# Redesigning a nanobody against a lophotrochozoan globin domain-containing protein

Target, a globin domain-containing protein from Lophotrochozoa: MHERAIGYGGMADDHLPDPAPPAPTDPRLPLNARQVFKLKKSWKGIKRNMASTGVEMFVRMFRGSDDTRALFDKFRTITSEDDLRMNETLENHGSKVLEVIDDIIANFENYDDVIHTLTVTGKMHKNFRGFTPSMFWRIEDPFIRAVMLTLGDRYSDNMDVIYRILIKFILGNLEKALVAELSANST

Starting nanobody, numbered sequentially along the chain: QVQLQESGGGLVQAGGSLRLSCAASGSDYIPLFMGWYRQAPGKQRELLASIGRSGRTKYADSVKDRFTISRDNAKNTVYLQINSLKPEDTAVYYCNSEGFSFGVEGEQYWGQGTQVTVSS

This is the structural model for those sequences.
């Protein structure tokens, strides 16, 4: 190293110093700045494939679970996976679910905005007949599987950790918001 | 108490252009999808275009070469640029907004409509 008579750290090859650590994020967030950066980069693959990823997610959530599918008026009578995959209403609905997640990811650094979005979204489920707050969690594994399939080889063990933290944070806050809403209105 | 306020309609010559705007307001409301419909006299209301918060768009085939939907999420406002207008585009144009509920078809909100009249 001393033989490189250039005194400033501007060495000529790929000698640029490692980038500085990302700025601190809000400590209430479940992901650090590096994880958020990797999440946003990885999520671009989902954004390009929202319709197909959303369909996969809902098909998996309904698989072998007639009572889950029965909660959805528009899908209650569709029992064939092939028919579900070709259903335009399911495709649109799956895309809408992923658009909420996309909004959360896009604004993830702003904890207050994220919590506001999740609170509003969770509260809107108060009129979902037969739905209980714990049922939010039925989409957890379907989401992970759908993301894994869409990203393929780009879905590393590190991305699995990040996506599982993300979805648990989202579903937990949706559940909390709906519990609070139902408790406030129970009289 | 979601309110949609449309603007930008009016009378325009054939071949002309208009830009429609629709702002959504209301406490505890996040417009997930916003869109434009139109209804000509004696016809059913038809979807023209929709746009999600990510900017993902969908167009009716009849208008996709002439109409452009866009949105400003900070203002909760959706726009429809309508170009190369024809007399058959004469209709009341309605803004639509849909919030998200995970398992319920989202509650839909509608503006009062804005008249677009295309003269020859």
């Amino acid at each position: 190293m001393h033989e490189r008579a250039i005194g400033y750290g501007g060495m000529a090859d790929d000698h640029l110093p490692d980038p500085a650590p990302p700025a601190p994020t809000d400590p209430r967030l479940p992901l650090n700045a590096r994880q958020v950066f990797k999440l946003k980069k990885s999520w671009k693959g989902i954004k390009r494939n929202m319709a197909s990823t959303g369909v996969e997610m809902f098909v998996r959530m309904f698989r072998g679970s007639d009572d889950t599918r029965a909660l959805f008026d528009k899908f209650r009578t569709i029992t064939s996976e092939d028919d579900l995959r070709m259903n335009e209403t399911l495709e649109n609905h799956g895309s809408k679910v992923l658009e909420v997640i996309d909004d959360i990811i896009a604004n993830f650094e702003n904890y207050d905005d994220v919590i506001h979005t999740l609170t509003v979204t969770g509260k809107m489920h108060k009129n979902f007949r037969g739905f209980t707050p714990s049922m939010f969690w039925r989409i957890e594994d379907p989401f992970i599987r759908a993301v894994m399939l869409t990203l393929g080889d780009r879905y590393s063990d590190n991305m699995d950790v990040i996506y599982r933290i993300l979805i648990k944070f989202i579903l937990g806050n949706l559940e909390k918001a709906l519990v609070a809403e139902l408790s406030a209105n129970s009289t | 108490q979601v309110q949609l306020q449309e603007s930008g309609g009016g009378l325009v010559q054939a071949g002309g252009s208009l830009r429609l705007s629709c702002a959504a307001s209301g406490s505890d409301y996040i417009p997930l999808f916003m869109g434009w419909y139109r209804q000509a006299p004696g016809k059913q209301r038809e979807l023209l275009a929709s746009i999600g918060r990510s900017g993902r768009t969908k167009y009716a085939d009849s208008v996709k070469d002439r109409f452009t939907i866009s949105r400003d999420n900070a203002k909760n406002t959706v726009y429809l640029q309508i170009n190369s207008l024809k007399p058959e585009d004469t209709a009341v144009y309605y803004c639509n907004s849909e919030g998200f509920s995970f398992g319920v078809e989202g509650e839909q909100y509608w503006g009062q409509g804005t008249q677009v009249t295309v003269s020859s």

None of these binders was made or tested, and all structures and binding effects are predictions.

## Phe33Ile and Glu98Leu

Looking at Phe33Ile and Glu98Leu, the predicted binding verdict is strongly unfavorable. In the starting binder, Phe33 of CDR1 rests against target Lys96 and Glu99, while Glu98 of CDR3 forms a salt bridge with that lysine. The variant has no reliable pose, but removing both a ring and a negative charge from around one lysine could explain the loss. The starting binder remains the working design.

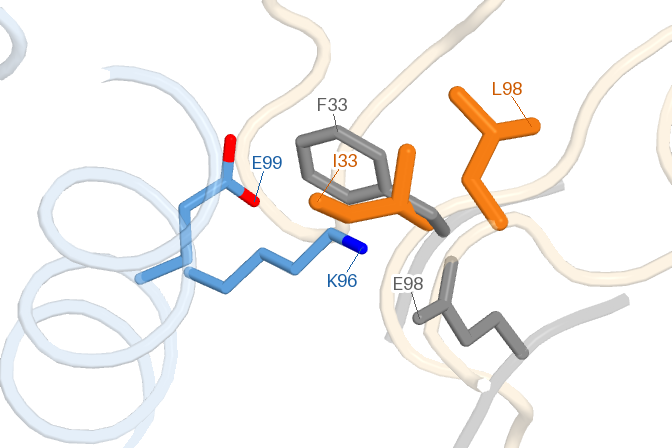
Phe33Ile and Glu98Leu are overlaid on the earlier pose near target Lys96 and Glu99, with old side chains gray, new ones orange and target residues blue. Only one of the repeated predictions is pictured each time, with dashes for its possible hydrogen bonds; a bond that most other predictions lack is treated as absent in the text.

## Ile30Thr and Phe33Leu

The computed binding call for Ile30Thr and Phe33Leu is a loss. Ile30, in CDR1, lies against target Thr117 and Val120. Threonine offers less nonpolar surface, and leucine lacks the flat ring of Phe33. Either could matter, but the pose is too uncertain to say, and both are dropped.

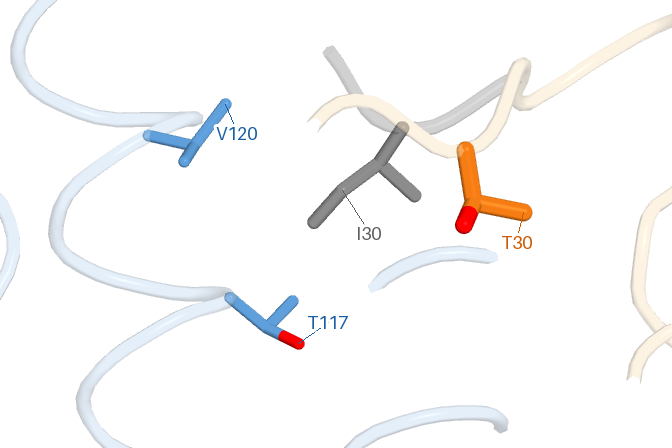
Ile30Thr is overlaid on the earlier pose beside target Thr117 and Val120.

## Tyr29His and Ser54His

The Tyr29His and Ser54His variant is predicted to bind about as tightly as the working design. CDR1 position 29 loses only a faint contact with target Val120. In CDR2, His54 trades a backbone hydrogen bond to target Glu99 for a hydrogen bond to Asp103 and packing against Ala106, while binder Ile30 leaves target Thr117. These changes may cancel, and neither swap is kept.

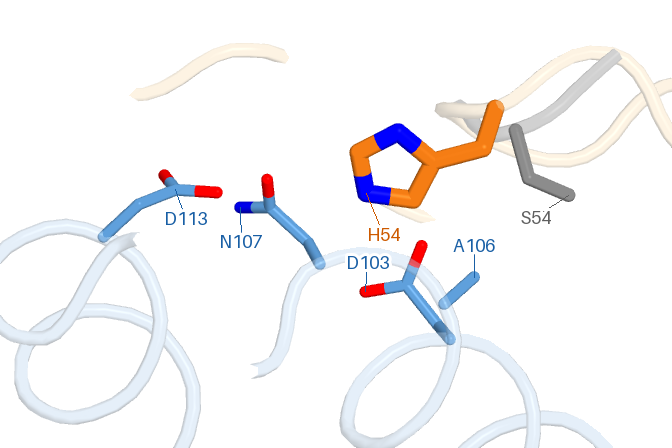
Ser54His is shown near target Asp103 and Ala106, with the old binder overlaid on the new pose.

## Asp28Glu and Gly99Met

The binder bearing Asp28Glu and Gly99Met is expected to stick about as well as the working design. CDR1 position 28 only skims target His116 and Lys123 with either acid. In CDR3, Met99 packs against target Met124, which glycine hardly reached, and binder Arg53 gains a hydrogen bond to target Thr117. The extra contacts bring no clear benefit, so the working design stays.

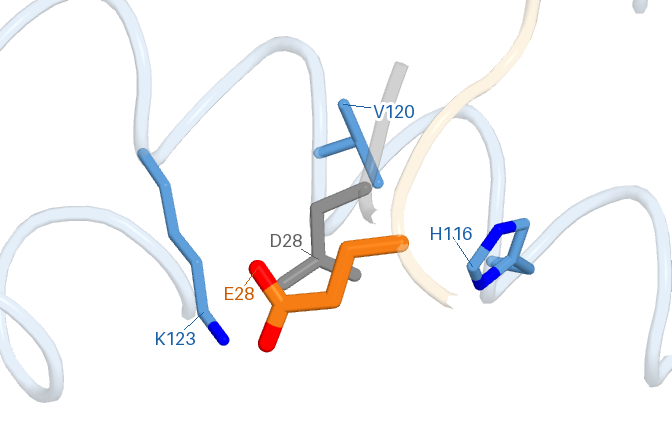
Asp28Glu is shown near target His116, Val120 and Lys123.

## Val104Gly and Glu105Val

With Val104Gly and Glu105Val in CDR3, predicted binding is about the same. Glycine gives up valine's packing against target Phe128, and position 105 loses glancing contacts with target Lys74 and Thr89. A new hydrogen bond from binder Glu107 to target Asn127 may compensate. Neither swap is carried forward.

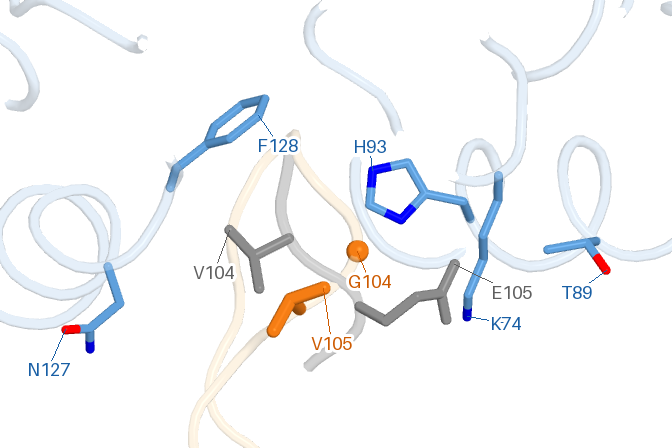
Val104Gly and Glu105Val are shown near target Lys74, Thr89 and Phe128.

## Glu98Tyr and Phe100Ile

Looking at Glu98Tyr and Phe100Ile, the modelled binding verdict is unfavorable. Tyr98 still touches target Lys96 but cannot form the salt bridge. In CDR3, Ile100 keeps phenylalanine's contacts with target Lys96, Val97 and Val100 but misses Thr121. Binder Ile30 also loses its packing, and new polar contacts from CDR2 apparently fall short of compensating. Both swaps are dropped.

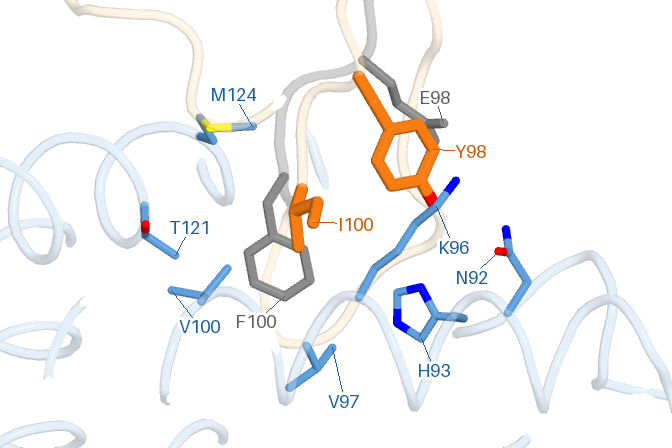
Phe100Ile and Glu98Tyr are shown near target Lys96, Val97, Val100 and Thr121.

## Leu32Phe and Phe100Tyr

The predicted binding call for Leu32Phe and Phe100Tyr is a gain. In CDR1, Leu32 touched target Glu99 and Val100, whereas the broader Phe32 spans Val100, Asp103 and Thr117. Tyr100 gives up target Val100 and Thr121 but hydrogen-bonds to His93. Binder Phe102 also gains nonpolar contacts with target Ile101 and Leu171. Either swap could be responsible, and both enter the working design.

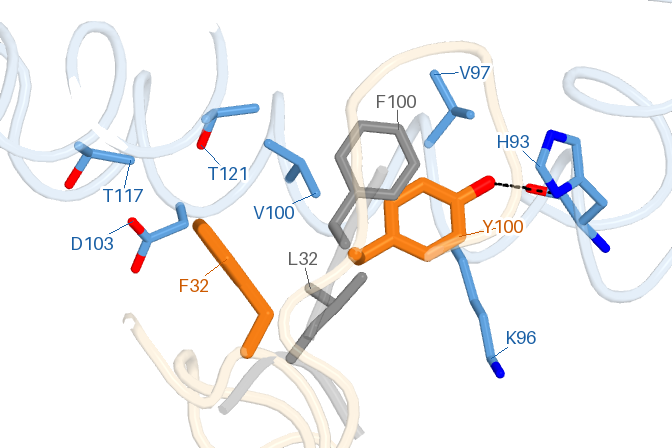
Phe100Tyr and Leu32Phe are shown near target His93, Val100, Asp103 and Thr117.

## Tyr100Phe and Gly103Leu

The Tyr100Phe and Gly103Leu variant is predicted to bind more tightly than the working design. Restoring Phe100 gives up the hydrogen bonds to target His93 and recovers packing against Val100 and Thr121. In CDR3, Gly103 only brushed the target, but Leu103 reaches its Met61, Phe131, Phe136 and Ile139. Filling this hydrophobic space is a likely contributor, though the swap is not tested alone. Binder Val104 and Glu105 also gain contacts with target Leu71 and Phe72, respectively. Both swaps are kept.

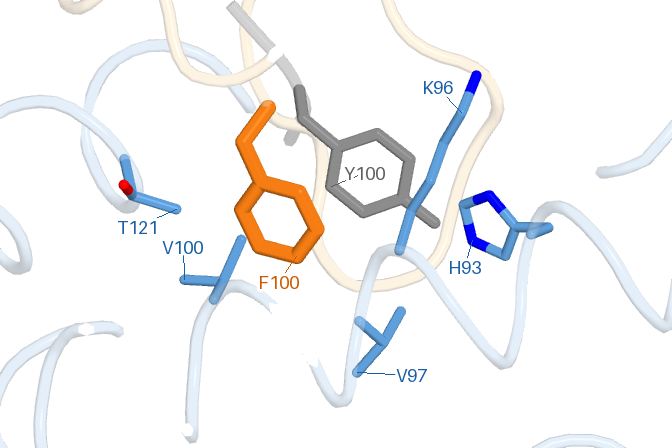
Tyr100Phe is shown among target His93, Lys96, Val97, Val100 and Thr121.

## Ser101Ala and Phe102Trp

The binder bearing Ser101Ala and Phe102Trp in CDR3 is expected to stick better than the working design. Ala101 rests against target Phe128, as serine did. Phe102 already sat among target Val97, Ile101, Phe136, Leu171 and Leu174. Trp102 keeps these, loses Ile139 and adds Val100 and Ile170, while a backbone hydrogen bond to His93 joins the one to His125. The larger ring may fill this pocket more fully. Both swaps are carried forward.

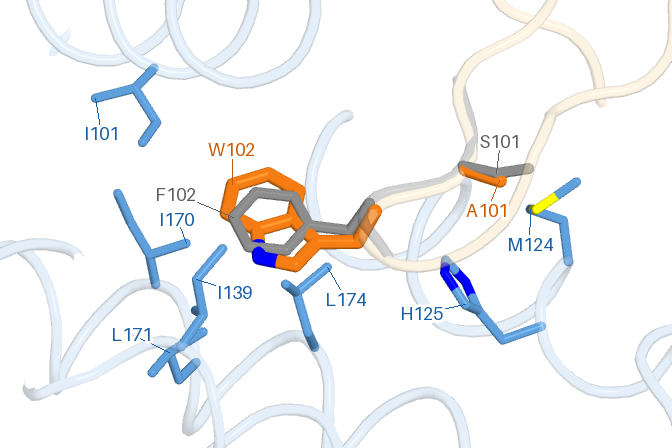
Phe102Trp and Ser101Ala are shown near target Ile101, His125, Ile170, Leu171 and Leu174.

## Trp102Phe and Val104Pro

With Trp102Phe and Val104Pro in place, predicted binding is weaker. Phe102 keeps both backbone hydrogen bonds but moves to target Met61, Phe72, Phe131 and Ile139, apparently crowding binder Leu103, which loses Met61 and Ile139. Pro104 exchanges target Leu71 and Phe128 for Phe72 and His93. Proline's rigid backbone may help force this rearrangement. Neither swap is kept.

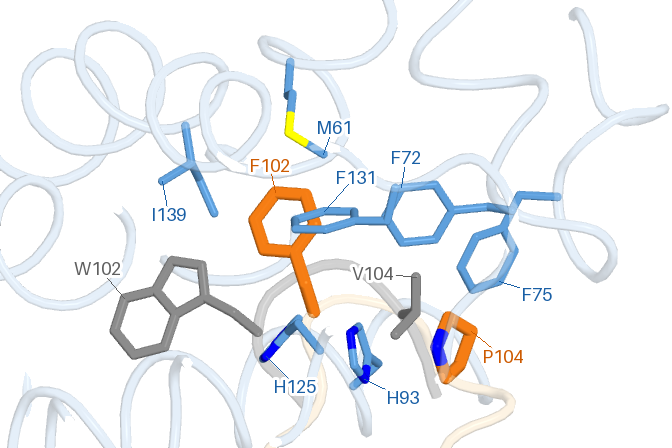
Trp102Phe and Val104Pro are shown near target Met61, Phe72, His93 and Phe131.

## Ile30Ala and Ser54Asn

Looking at Ile30Ala and Ser54Asn, the computed binding verdict is strongly unfavorable. Ala30 makes no stable contact where isoleucine covered target Thr117 and Val120. Asn54 gains a hydrogen bond to target Asp102, which serine only grazed. The lost packing is the likelier cause, although these local changes hardly explain so large a drop. The working design is unchanged.

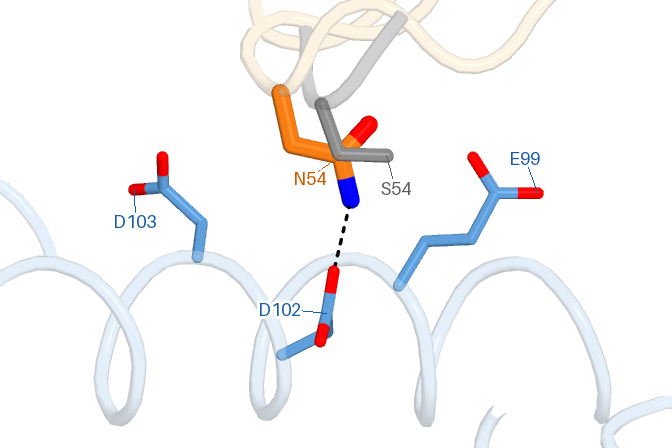
Ser54Asn is shown near target Glu99, Asp102 and Asp103.

## Ile30Trp and Phe33Met

The predicted binding call for Ile30Trp and Phe33Met is a large loss. Trp30 leaves target Thr117 and Val120 and merely brushes His116, so extra bulk does not mean extra packing. Flexible Met33 holds none of the ring's contacts with target Lys96, Glu99 and Val100. The whole pose shifts, suggesting that these CDR1 residues help seat the binder. Both swaps are dropped.

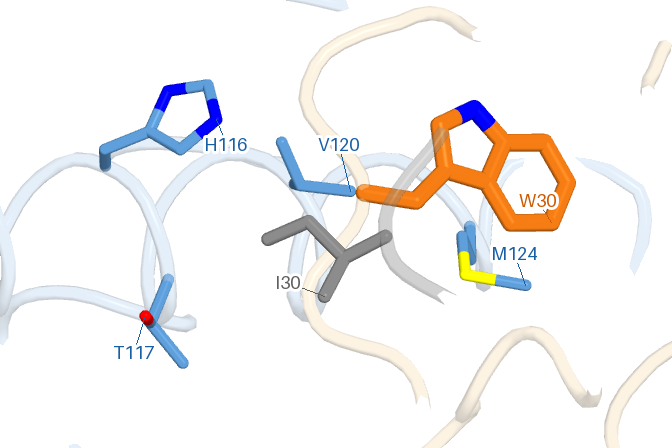
Ile30Trp is shown near target His116, Thr117 and Val120.

## Phe33Lys and Phe100Leu

The Phe33Lys and Phe100Leu variant is predicted to bind less tightly than the working design. Lys33 finds no lasting partner, despite the opposite charge on target Glu99. Leu100 slides from target Lys96, Val97 and Val100 toward Thr117 and Val120, keeping only Thr121. Losing both rings around target Lys96 may loosen the fit, and neither swap is kept.

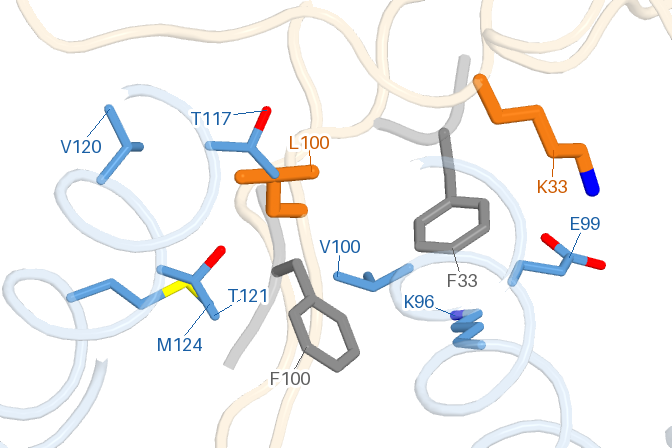
Phe100Leu and Phe33Lys are shown near target Lys96, Glu99, Thr117 and Val120.

## Ala101Val and Val104Ile

The binder bearing Ala101Val and Val104Ile is expected to stick about as well as the working design. Both larger side chains keep their contacts and add target His125, and Ile104 also reaches Phe131. This region seems to tolerate modest extra bulk without rewarding it, so the working design stays.

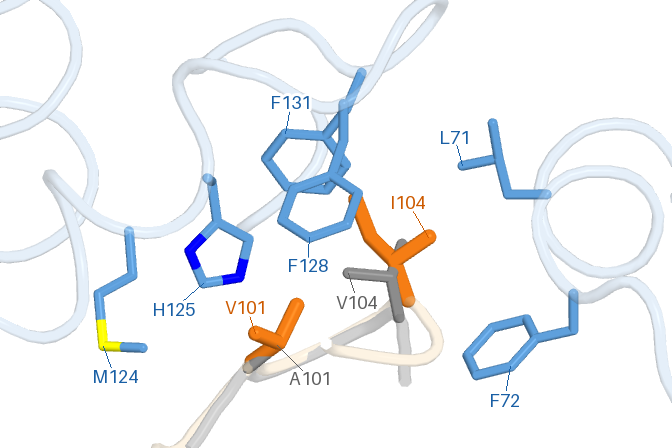
Val104Ile and Ala101Val are shown near target Leu71, His125, Phe128 and Phe131.

## Ile30Asn and Trp102Ser

With Ile30Asn and Trp102Ser in place, predicted binding is far weaker. Polar Asn30 loses target Thr117 and Val120. Ser102 keeps a backbone hydrogen bond to target His93 and touches His125, but vacates the hydrophobic pocket. Binder Phe100 also loses target Val97 and Val100. Stripping nonpolar surface from two sites probably explains the drop, and both swaps are discarded.

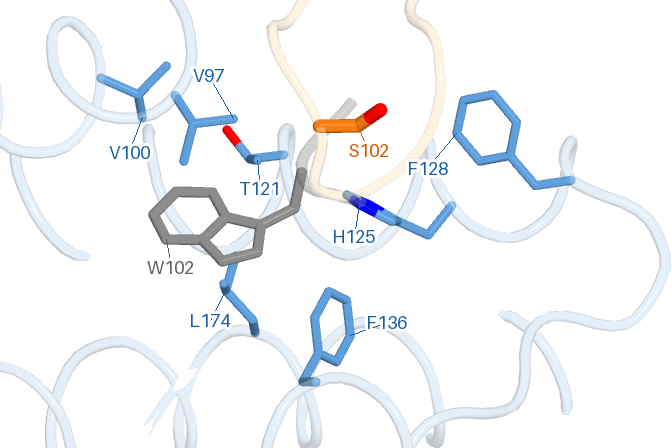
Trp102Ser is shown near target Val97, His125, Phe136 and Leu174.

## Phe32Leu and Trp102Phe

Looking at Phe32Leu and Trp102Phe, the predicted binding verdict is unfavorable. Leu32 touches target Glu99 instead of Val100 and Thr117. Phe102 stays in the pocket but trades target Ile170 for Ile139 and loses the backbone hydrogen bond to His125. The result supports the larger residues as a pair without separating their contributions, and both reversions are dropped.

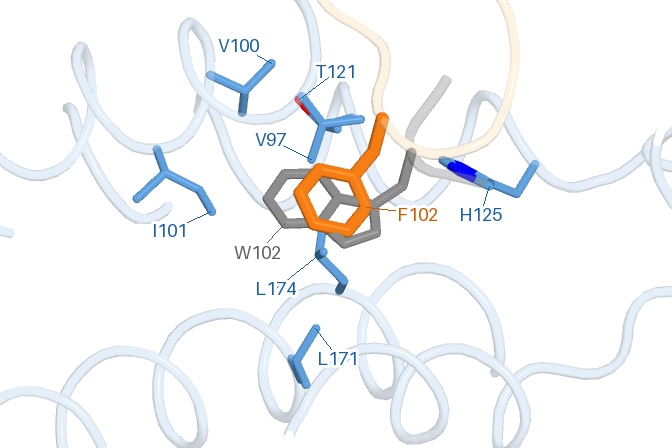
Trp102Phe is shown near target Val97, Ile101, His125 and Leu174.

## The final design and what the target favors

The best design carries Leu32Phe, Ser101Ala, Phe102Trp and Gly103Leu. It is predicted to bind far better than the starting nanobody, with a confidently modelled interface.

Final nanobody: QVQLQESGGGLVQAGGSLRLSCAASGSDYIPFFMGWYRQAPGKQRELLASIGRSGRTKYADSVKDRFTISRDNAKNTVYLQINSLKPEDTAVYYCNSEGFAWLVEGEQYWGQGTQVTVSS

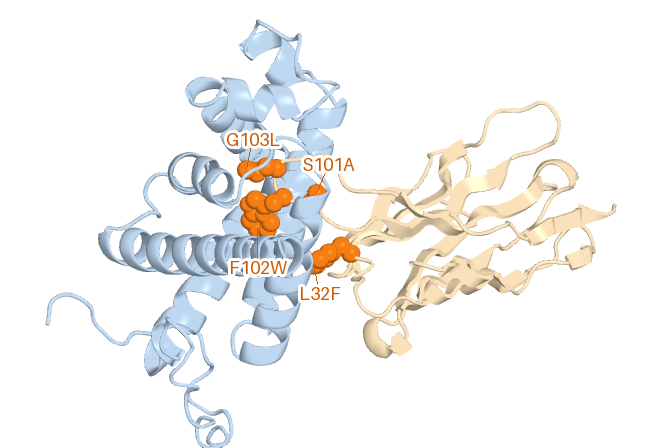
The final complex shows the target in pale blue and the binder in pale orange, with side chains that differ from the start as orange spheres.

The predictions favor a CDR3 that fills the target's hydrophobic pocket. Binder position 102 suits a large aromatic, with tryptophan reaching target Ile101, Ile170 and Leu174 and making backbone hydrogen bonds to His93 and His125. Beside it, binder Leu103 meets target Phe58, Met61, Phe131 and Ile139. Binder positions 101 and 104 accept small or medium nonpolar side chains against target Phe128.

Along the target's helices, the predictions favor phenylalanines at binder positions 32, 33 and 100, clustered around target Val100. They also favor binder Ile30 against target Thr117 and Val120, and binder Glu98 paired with target Lys96.

Every design that replaces binder Ile30, Phe33, Glu98 or Trp102, or puts an aliphatic residue at 100, is predicted to bind worse. Because swaps always come in pairs, individual blame is uncertain. Still, the predictions argue against disturbing these positions or trading their packing for a hydrogen bond at the edge of the interface.